# Changing a minibinder against a family 4 glycosyltransferase

The target was a glycosyltransferase family 4 protein from Eubacteriales: MKVLIVNAILYTSETHCVKKVSSIDDCMIYDLCLAFQKAGHEVTLFAAEDYRPTEQTEFPFEIVWAKTKLTKLFPANVLPYCPYIRKLLKDRDFDLVITSEVFSLLSLMVVRHARCKVIVWQELAKHNNLLHKLPSKFWYNIIARLFFRDVTVVGRSNNAREFISHYCNNVASTFIDHGVNPDKFRPRADKEKFFIIPSQLIQRKQIDLSIQAFSEFAAENGDYSLYIFGEGEERENLETFAAICGVSDRVKFFGKVPHDTLTEYLAKASAMLVYTRKDNNMISVVESIACATPVVTTSVPYNAAYIKKYQLGIVSDNWGKDELNEIINSNSFYINNCINYREELSDDRRVKQFLELR

The starting design was an 81-residue minibinder: LISPDMSPSDKLFTTLVLIAAAMINAARERAIALWRQYAKENGLSEDAINATDEELDDYLAPLVWDPDLDGPFARYLKRKR

The predicted pose of the binder on its target:
């Protein structure tokens, strides 16, 4: 099939500033495009030129870099206006268009001008908070009801599906979350004696609780280390806390590293540790399972439900040294479960889900 | 933007999009104003207080779209509605 994927805004900055990146290999939509191509489809990605990478010039699929226009009225980082989409849809025959978000000017233009099946992939699950939610309420109550009423919509989560069902009539009964590219991960059964935390170093992630649990475990297991990857305002506090817990020599802070380096460490780790206070679908958890690395987590992240169900690690709201001992003592059991489950997290699986909605 | 040659349906479509854009831009202006108030109330650095509207617009854009963003200003914004 000829598949057009419309996703004008490809990434956001960790620092809350829009900065150009050297490559887009880490963008979720990029891996979905690769998965469609691997399944034998002709893929075109439509994106705003504002997001063109600075160093990457060759891509395995066609990318249309579209200029944004009238940017004082339609800001490129909020509601990009790319009029070329109308010409592209007129001049070329596509069999399927997948566009991101109902609250999108590009999605609106796709729905109005596409001559083929359109699927809208909805992530947002609630109205934003500014101006008593008026811009969002106007879009969903007026524009969505008028122009997106009968288009096929699929949520990225149950919450998104439930939210969009108030405004659109043809919402899929299931959801399609984002996957991983399994080709980027080399699952390993031979684990090294360390635990891993790939995370922003912010208070919400409660990395201090993970360090505390590790310190109690390390008292009985002197050959294990804890490797922490990422940056954030909590870094100095966490280093101090590791010293207070007496494990400064066993807890290593790597800072931010290239993604390929991170995935090598993920594949070698005995387990990934999670104590987040609030998260939805954690991509780092998905990547850990794709590396065959079990996850020890609370019930808080969305991932916990399938980790518990398929025994991809241990789920406990107050996990500590006992759970860390269990994960290493039965490590092969949890590793094998991750190996068996990783295909369900793949972008290849998401391609099949989109094609079933066609 | 609205042309005499447009169909009534195209005129309605364009009018609704322009209304949405005006509301989004009002929300962005409000976010900048609240951030400047927040920066003064919390004694942030002179660089933060003196950021241009363009710099703040880029910084604040995710807060317009992503209701799940967290942090001291995101919490302040939720209190102010």
């Amino acid at each position: 099939m000829k598949v057009l994927i419309v996703n004008a805004i490809l990434y956001t900055s960790e620092t809350h500033c829009v900065k150009k990146v050297s490559s887009i290999d880490d963008c979720m939509i990029y891996d979905l495009c690769l998965a469609f191509q691997k399944a034998g489809h002709e893929v075109t990605l439509f994106a705003a030129e504002d997001y063109r990478p600075t160093e990457q010039t060759e891509f395995p699929f066609e990318i249309v870099w579209a200029k944004t226009k009238l940017t004082k009225l339609f800001p490129a980082n909020v509601l990009p206006y790319c009029p070329y989409i109308r010409k592209l849809l007129k001049d070329r025959d596509f069999d399927l268009v997948i566009t991101s978000e109902v609250f999108s000017l590009l999605s609106l233009m796709v729905v109005r001008h596409a001559r083929c099946k359109v699927i809208v992939w909805q992530e947002l699950a609630k109205h934003n908070n500014l101006l008593h939610k008026l811009p969002s309420k106007f879009w969903y109550n007026i524009i969505a009801r008028l122009f997106f009423r009968d288009v096929t919509v699929v949520g990225r989560s149950n919450n998104a599906r439930e939210f969009i069902s108030h405004y659109c009539n043809n919402v899929a009964s299931t959801f399609i979350d984002h996957g991983v590219n399994p080709d980027k991960f080399r699952p390993r059964a031979d684990k090294e004696k360390f635990f891993i935390i790939p995370s922003q170093l912010i208070q919400r992630k409660q990395i201090d609780l993970s360090i505390q649990a590790f310190s109690e475990f390390a008292a009985e297991n002197g050959d294990y280390s804890l490797y922490i990857f990422g940056e954030g305002e909590e870094r100095e506090n966490l280093e101090t806390f590791a010293a207070i817990c007496g494990v400064s020599d066993r807890v290593k802070f790597f800072g931010k590293v290239p993604h390929d380096t991170l995935t090598e460490y993920l594949a070698k780790a005995s387990a990934m540790l999670v104590y987040t206070r609030k998260d939805n679908n954690m991509i780092s958890v998905v990547e850990s399972i794709a590396c065959a690395t079990p996850v020890v987590t609370t019930s808080v992240p969305y991932n916990a439900a399938y980790i518990k169900k398929y025994q991809l690690g241990i789920v406990s709201d107050n996990w500590g040294k006992d759970e860390l001992n269990e994960i290493i003592n039965s490590n092969s059991f949890y590793i094998n479960n991750c190996i068996n489950y990783r295909e369900e997290l793949s972008d290849d699986r998401r391609v099949k889900q989109f094609l079933e909605l066609r | 933007l609205i042309s005499p040659d447009m169909s009534p349906s195209d005129k309605l479509f364009t009018t609704l999009v322009l209304i949405a854009a005006a509301m989004i831009n009002a929300a962005r202006e409000r976010a900048i104003a609240l951030w400047r108030q927040y920066a003064k109330e919390n004694g942030l650095s002179e660089d933060a207080i003196n950021a241009t509207d363009e710099e703040l617009d880029d910084y604040l854009a995710p807060l317009v779209w992503d209701p799940d963003l967290d942090g001291p200003f995101a919490r302040y914004l939720k209190r102010k509605r």

The binder's first helix lay along a hydrophobic target surface that included F74, L105, F138, W139 and F147. Its third helix and the following loop met the target loops around N77 and K126, while its fourth helix reached target L130.

All structures and outcomes here are computed predictions, untested by experiment. Each mutant was made from the running best, initially the starting design, and compared with it.

## V to L at position 17, L to K at position 77

Binder V17 rested against target F74 and L105, and binder L77 against target L130. This mutant's predicted classification was affinity-reducing, and it was dropped.

No reliable bound structure emerged. Leucine may have crowded a snug site, or lysine may have put a charge where a hydrophobic group fitted better.

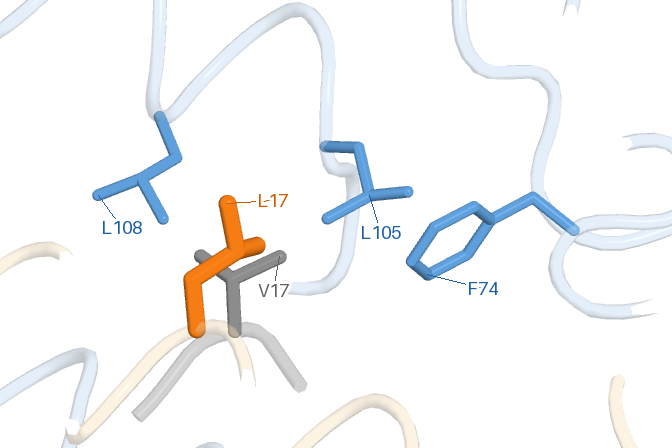
V to L at position 17, with the old side chain gray, the new one orange, and target F74, L105 and L108 blue. Only one of the repeated predictions is pictured each time, with dashes for its possible hydrogen bonds; only those that persist from model to model count as bonds in the text.

## F to Q at position 13, M to F at position 23

Binder F13 touched target L108, R112 and F147, while binder M23 touched target L134, P135 and F138. Bearing these substitutions, the binder was predicted to bind less strongly, so the starting design stayed.

The mutant's placement was uncertain. Polar glutamine probably replaced the aromatic packing poorly, and a rigid ring may not have fitted where flexible methionine had.

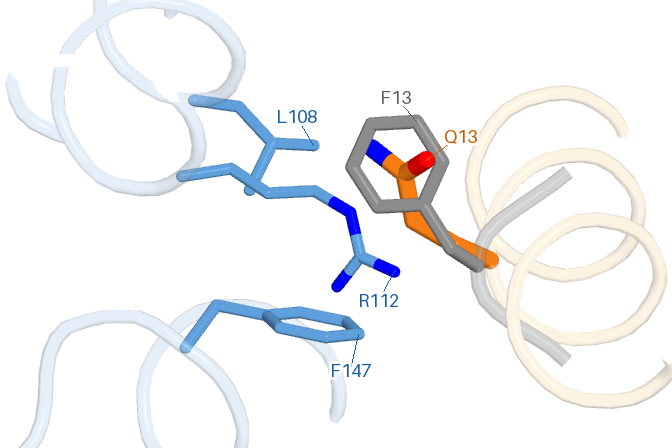
F to Q at position 13, laid onto the earlier pose beside target L108, R112 and F147.

## K to R at position 78, R to F at position 81

Binder K78 sat near the like charge of target K278, and binder R81 only grazed target residues 129 to 132. In this variant, modelled recognition of the target was better, making it the running best.

R78 lay against target N129. F81 covered target N129, L130 and L131 and formed a backbone hydrogen bond to H132, although binder R30 and L77 lost contacts. Reduced repulsion and a ring against the loop's leucines could both have helped.

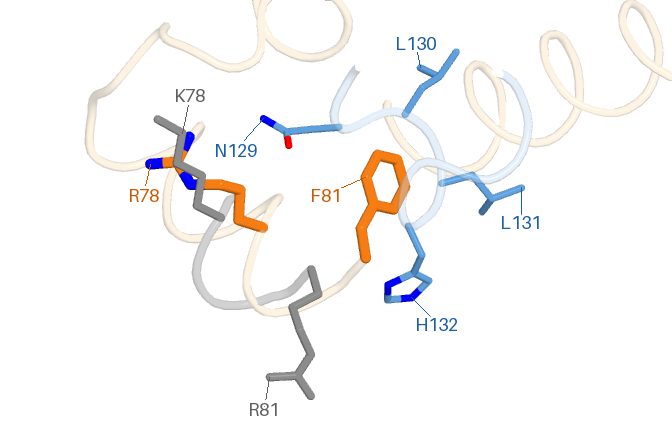
R to F at position 81 and K to R at position 78, with target N129, L130, L131 and H132.

## A to V at position 26, L to F at position 60, L to G at position 63

None of the three replaced residues touched the target consistently. The mutant was classified as affinity-reducing in the prediction and set aside.

It could not be placed with confidence, so contacts offered no explanation. Glycine, with its flexible backbone, may have destabilized the third helix.

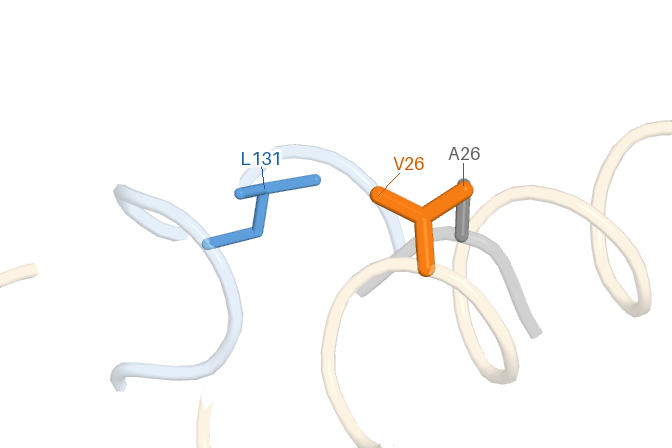
A to V at position 26, with target L131.

## I to L at position 24, L to F at position 60, A to Y at position 74

Binder I24 touched target L79 and F103, whereas binder L60 and A74 had no steady partners. With these substitutions, the binder was expected to bind more strongly, and all three were kept.

L24 met target F103 and P135, and F60 reached target V78 and L130. Y74 made no lasting contact, but binder R28 gained a hydrogen bond to the backbone of target K72. Fuller hydrophobic packing was a plausible cause, though no change was isolated.

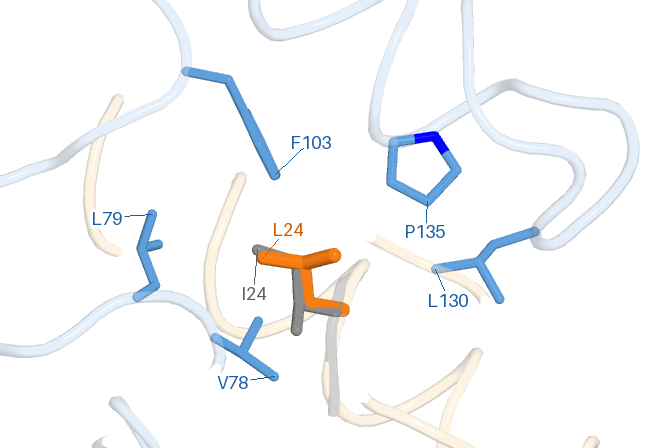
I to L at position 24, with target L79, F103 and P135.

## A to V at position 26, I to K at position 32

Binder A26 brushed target L131, and binder I32 had no regular contact. Predicted recognition was better in this variant, which became the running best.

V26 settled against target L131, while K32 stayed unengaged. Valine's extra bulk probably closed a small gap. Both V26 and F60 had now appeared in improved mutants, casting suspicion on G63 in the earlier triple change.

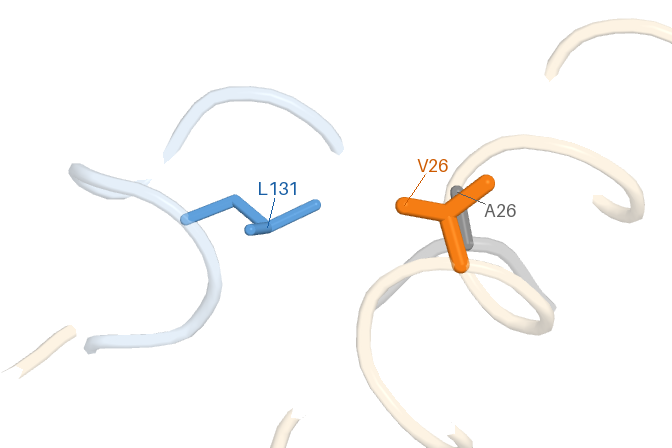
A to V at position 26, beside target L131.

## L to Y at position 24, R to T at position 30

Binder L24 lay against target F103 and P135, and binder R30 skimmed target L131. The computed classification was strongly affinity-reducing, and neither change was kept.

Y24 added hydrogen bonds to target N128 and the S136 backbone, but T30 had no steady contact, and binder V26, F60 and P62 each lost one. The larger, more polar tyrosine may have pushed its neighbours out of place, at a cost that new hydrogen bonds could not repay.

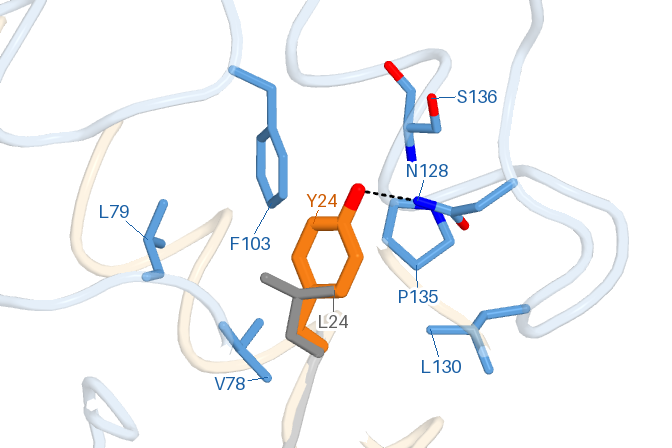
L to Y at position 24, with target F103, N128, L130, P135 and S136.

## L to F at position 63, R to Y at position 78

Binder L63 touched target L130, and binder R78 touched target N129. Bearing both substitutions, the binder was predicted to bind far less strongly and was discarded.

Both rings kept those partners, but amid other shifts, binder F60 left target L130 and binder R28 lost its hydrogen bond. Crowding around the target loop was possible, though the contacts did not clearly explain so large a loss.

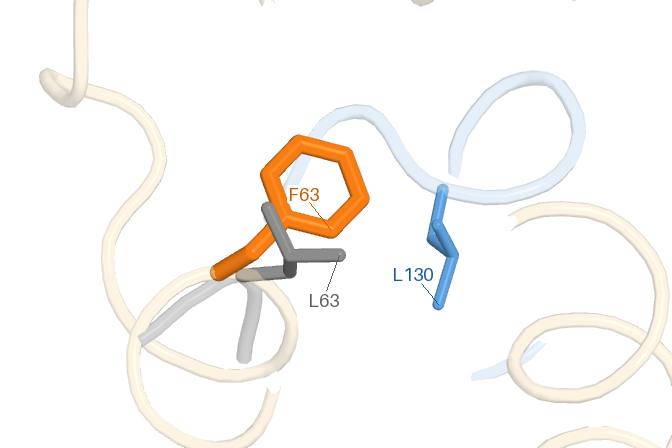
L to F at position 63, with target L130.

## V to A at position 26, D to E at position 53

Binder V26 rested on target L131, while binder D53 had no stable partner. In this variant, computed recognition was poorer, and the running best stood.

A26 scarcely reached target L131, E53 remained unengaged, and binder F60 lost target L130. This again suggested that valine was useful at position 26, although a second change came with it.

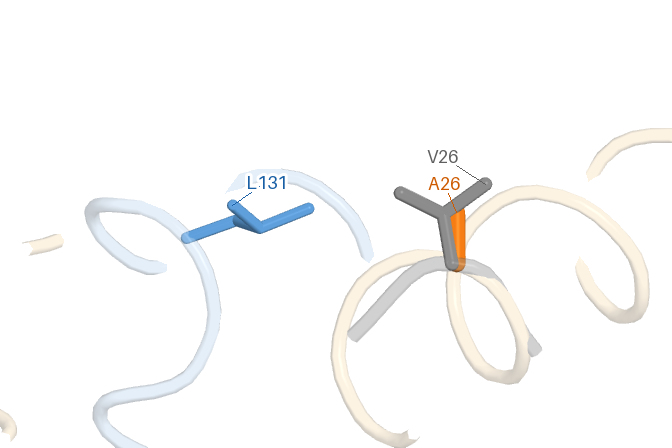
V to A at position 26, with target L131.

## I to Q at position 19, P to D at position 67

Binder I19 contacted target F138. Binder P67 touched target K126 and had a backbone hydrogen bond to target N129. The mutant's predicted classification was strongly affinity-reducing, and it was dropped.

No dependable pose was found. Glutamine may have weakened the hydrophobic face, and losing proline may have loosened the binder's loop.

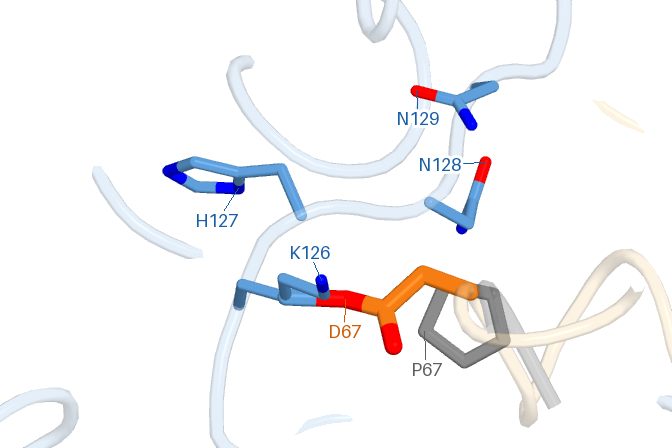
P to D at position 67, with target K126, H127, N128 and N129.

## P to E at position 62, L to N at position 69

Binder P62 touched target T15 and H16, while binder L69 had no persistent contact. Carrying these substitutions, the binder was modelled as binding more strongly and became the running best.

Neither new residue engaged the target steadily. However, binder D58 gained a hydrogen bond to target N77, and binder P67 reached target L124. The benefit was probably indirect, perhaps from removing a proline within a helix.

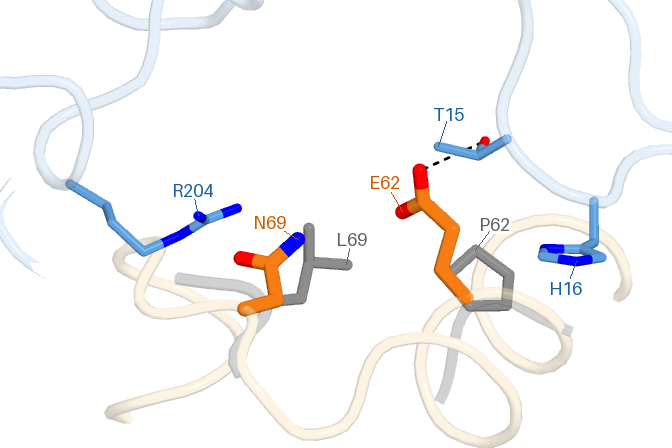
P to E at position 62 and L to N at position 69, with target T15, H16 and R204.

## A to T at position 31, Y to L at position 59

Neither binder A31 nor Y59 held a steady target contact. Predicted recognition improved in this variant, and both changes were carried forward.

T31 only brushed target L130, and L59 stayed unengaged. Binder F81 adjusted its contacts with target H132, but these small shifts left the gain unexplained.

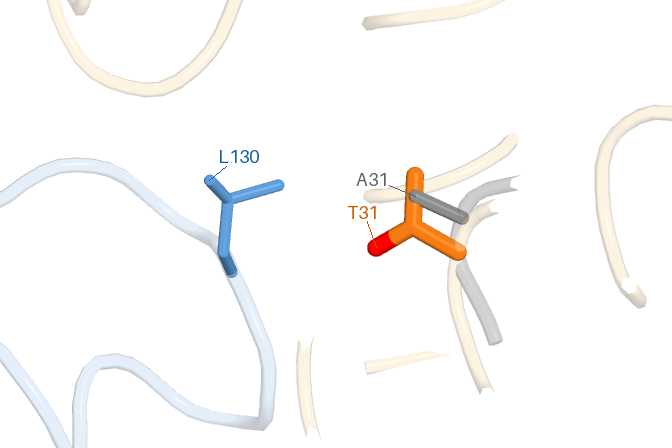
A to T at position 31, with target L130.

## E to K at position 62, P to A at position 67

Binder E62 grazed target C17, and binder P67 lay against target L124, K126 and N128. The computed classification was roughly affinity-neutral, so the running best stayed.

K62 remained marginal. A67 lost target L124 but gained a backbone hydrogen bond to target K126, possibly an even trade. Proline therefore seemed dispensable here.

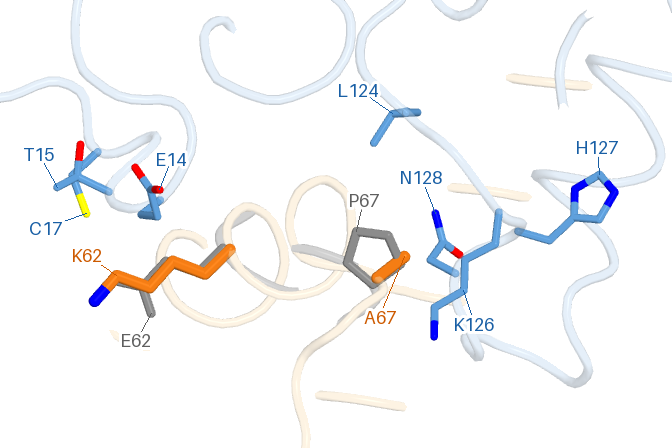
P to A at position 67 and E to K at position 62, with target T15, C17, L124, K126 and N128.

## D to E at position 10, W to Q at position 65

Binder D10 formed a salt bridge with target R112. Binder W65 touched target I9, H16, F103 and L124 and hydrogen-bonded to the N77 backbone. With these substitutions, the binder was expected to bind less strongly, and neither was kept.

E10 lost the salt bridge, and Q65 only skimmed target Y11 and L124. Either the longer acid's geometry or the missing indole surface could have been responsible.

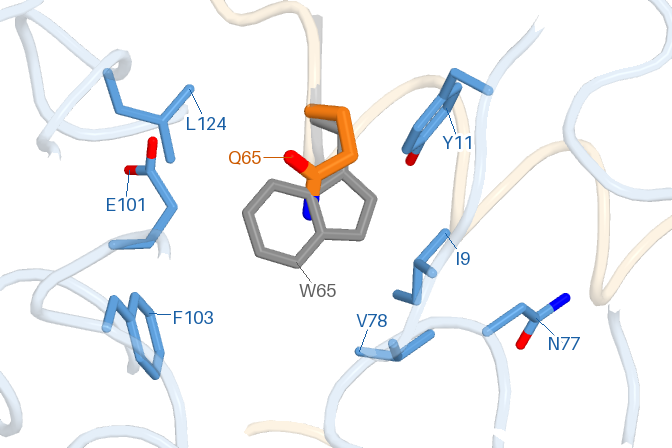
W to Q at position 65, with target I9, Y11, N77, F103 and L124.

## D to W at position 58, V to F at position 64

Binder D58 touched target C17 and hydrogen-bonded to target N77, while binder V64 met target V78, F103 and L130. Modelled recognition was about the same in this variant, which was not adopted.

W58 lay against target T15, Y51 and N77. F64 kept valine's partners and added a backbone hydrogen bond to target N128. Contacts lost by binder L63, W65 and R78 may have offset these gains.

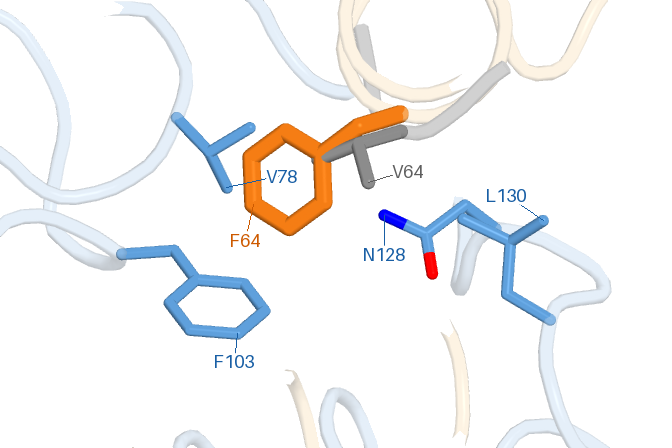
V to F at position 64, with target V78, F103, N128 and L130.

## A to E at position 61, D to Q at position 68, R to K at position 78

Binder A61 and R78 touched target N77 and N129, respectively, and binder D68 formed a salt bridge with target K126. The predicted classification was strongly affinity-reducing, and the mutant was discarded.

Its bound structure was uncertain. Glutamate may have been too large for alanine's space, glutamine removed a pairing charge, and lysine may have restored repulsion.

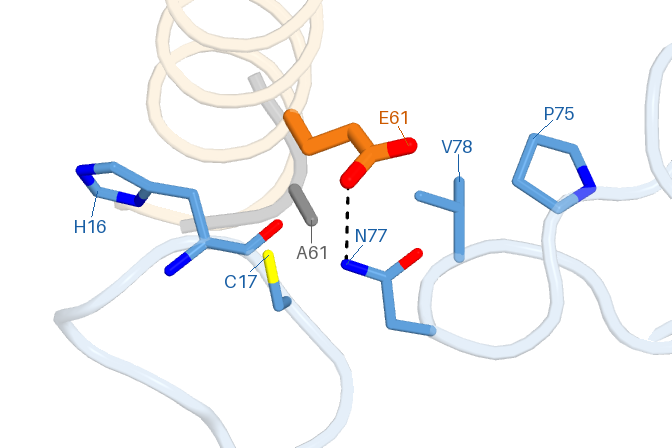
A to E at position 61, with target H16, C17, P75, N77 and V78.

## What the predictions favor

The best design was the mutant that introduced T31 and L59, predicted to bind far better than the start: LISPDMSPSDKLFTTLVLIAAAMLNVARERTKALWRQYAKENGLSEDAINATDEELDDLFAELVWDPDNDGPFYRYLRRKF

It also carried L24, V26, K32, F60, E62, N69, Y74, R78 and F81. In its confidently modelled interface, binder Y74 also reached target N129.

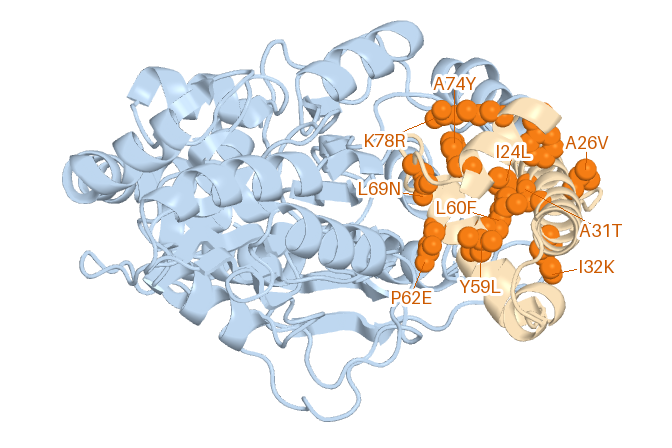
The final complex, with the target pale blue, the binder pale orange and changed side chains as orange spheres.

Because changes came in groups, preferences at single positions are inferences. The predictions favored a hydrophobic first-helix face built from binder F13, L16, V17, I19, M23 and L24, with V26 reaching target L131. Against the target loops, they favored aromatic binder F60, W65 and F81, alongside small A61, aliphatic L63 and long R78. The binder's acidic D10 and D68 paired with target R112 and K126.

Binder positions 58, 62, 64 and 67 tolerated some variation. The predictions disfavored mutants that put glutamine in place of hydrophobic contacts, introduced glycine into the third helix, gave up salt bridges, or brought bulky rings to positions 23, 24, 63 or 78.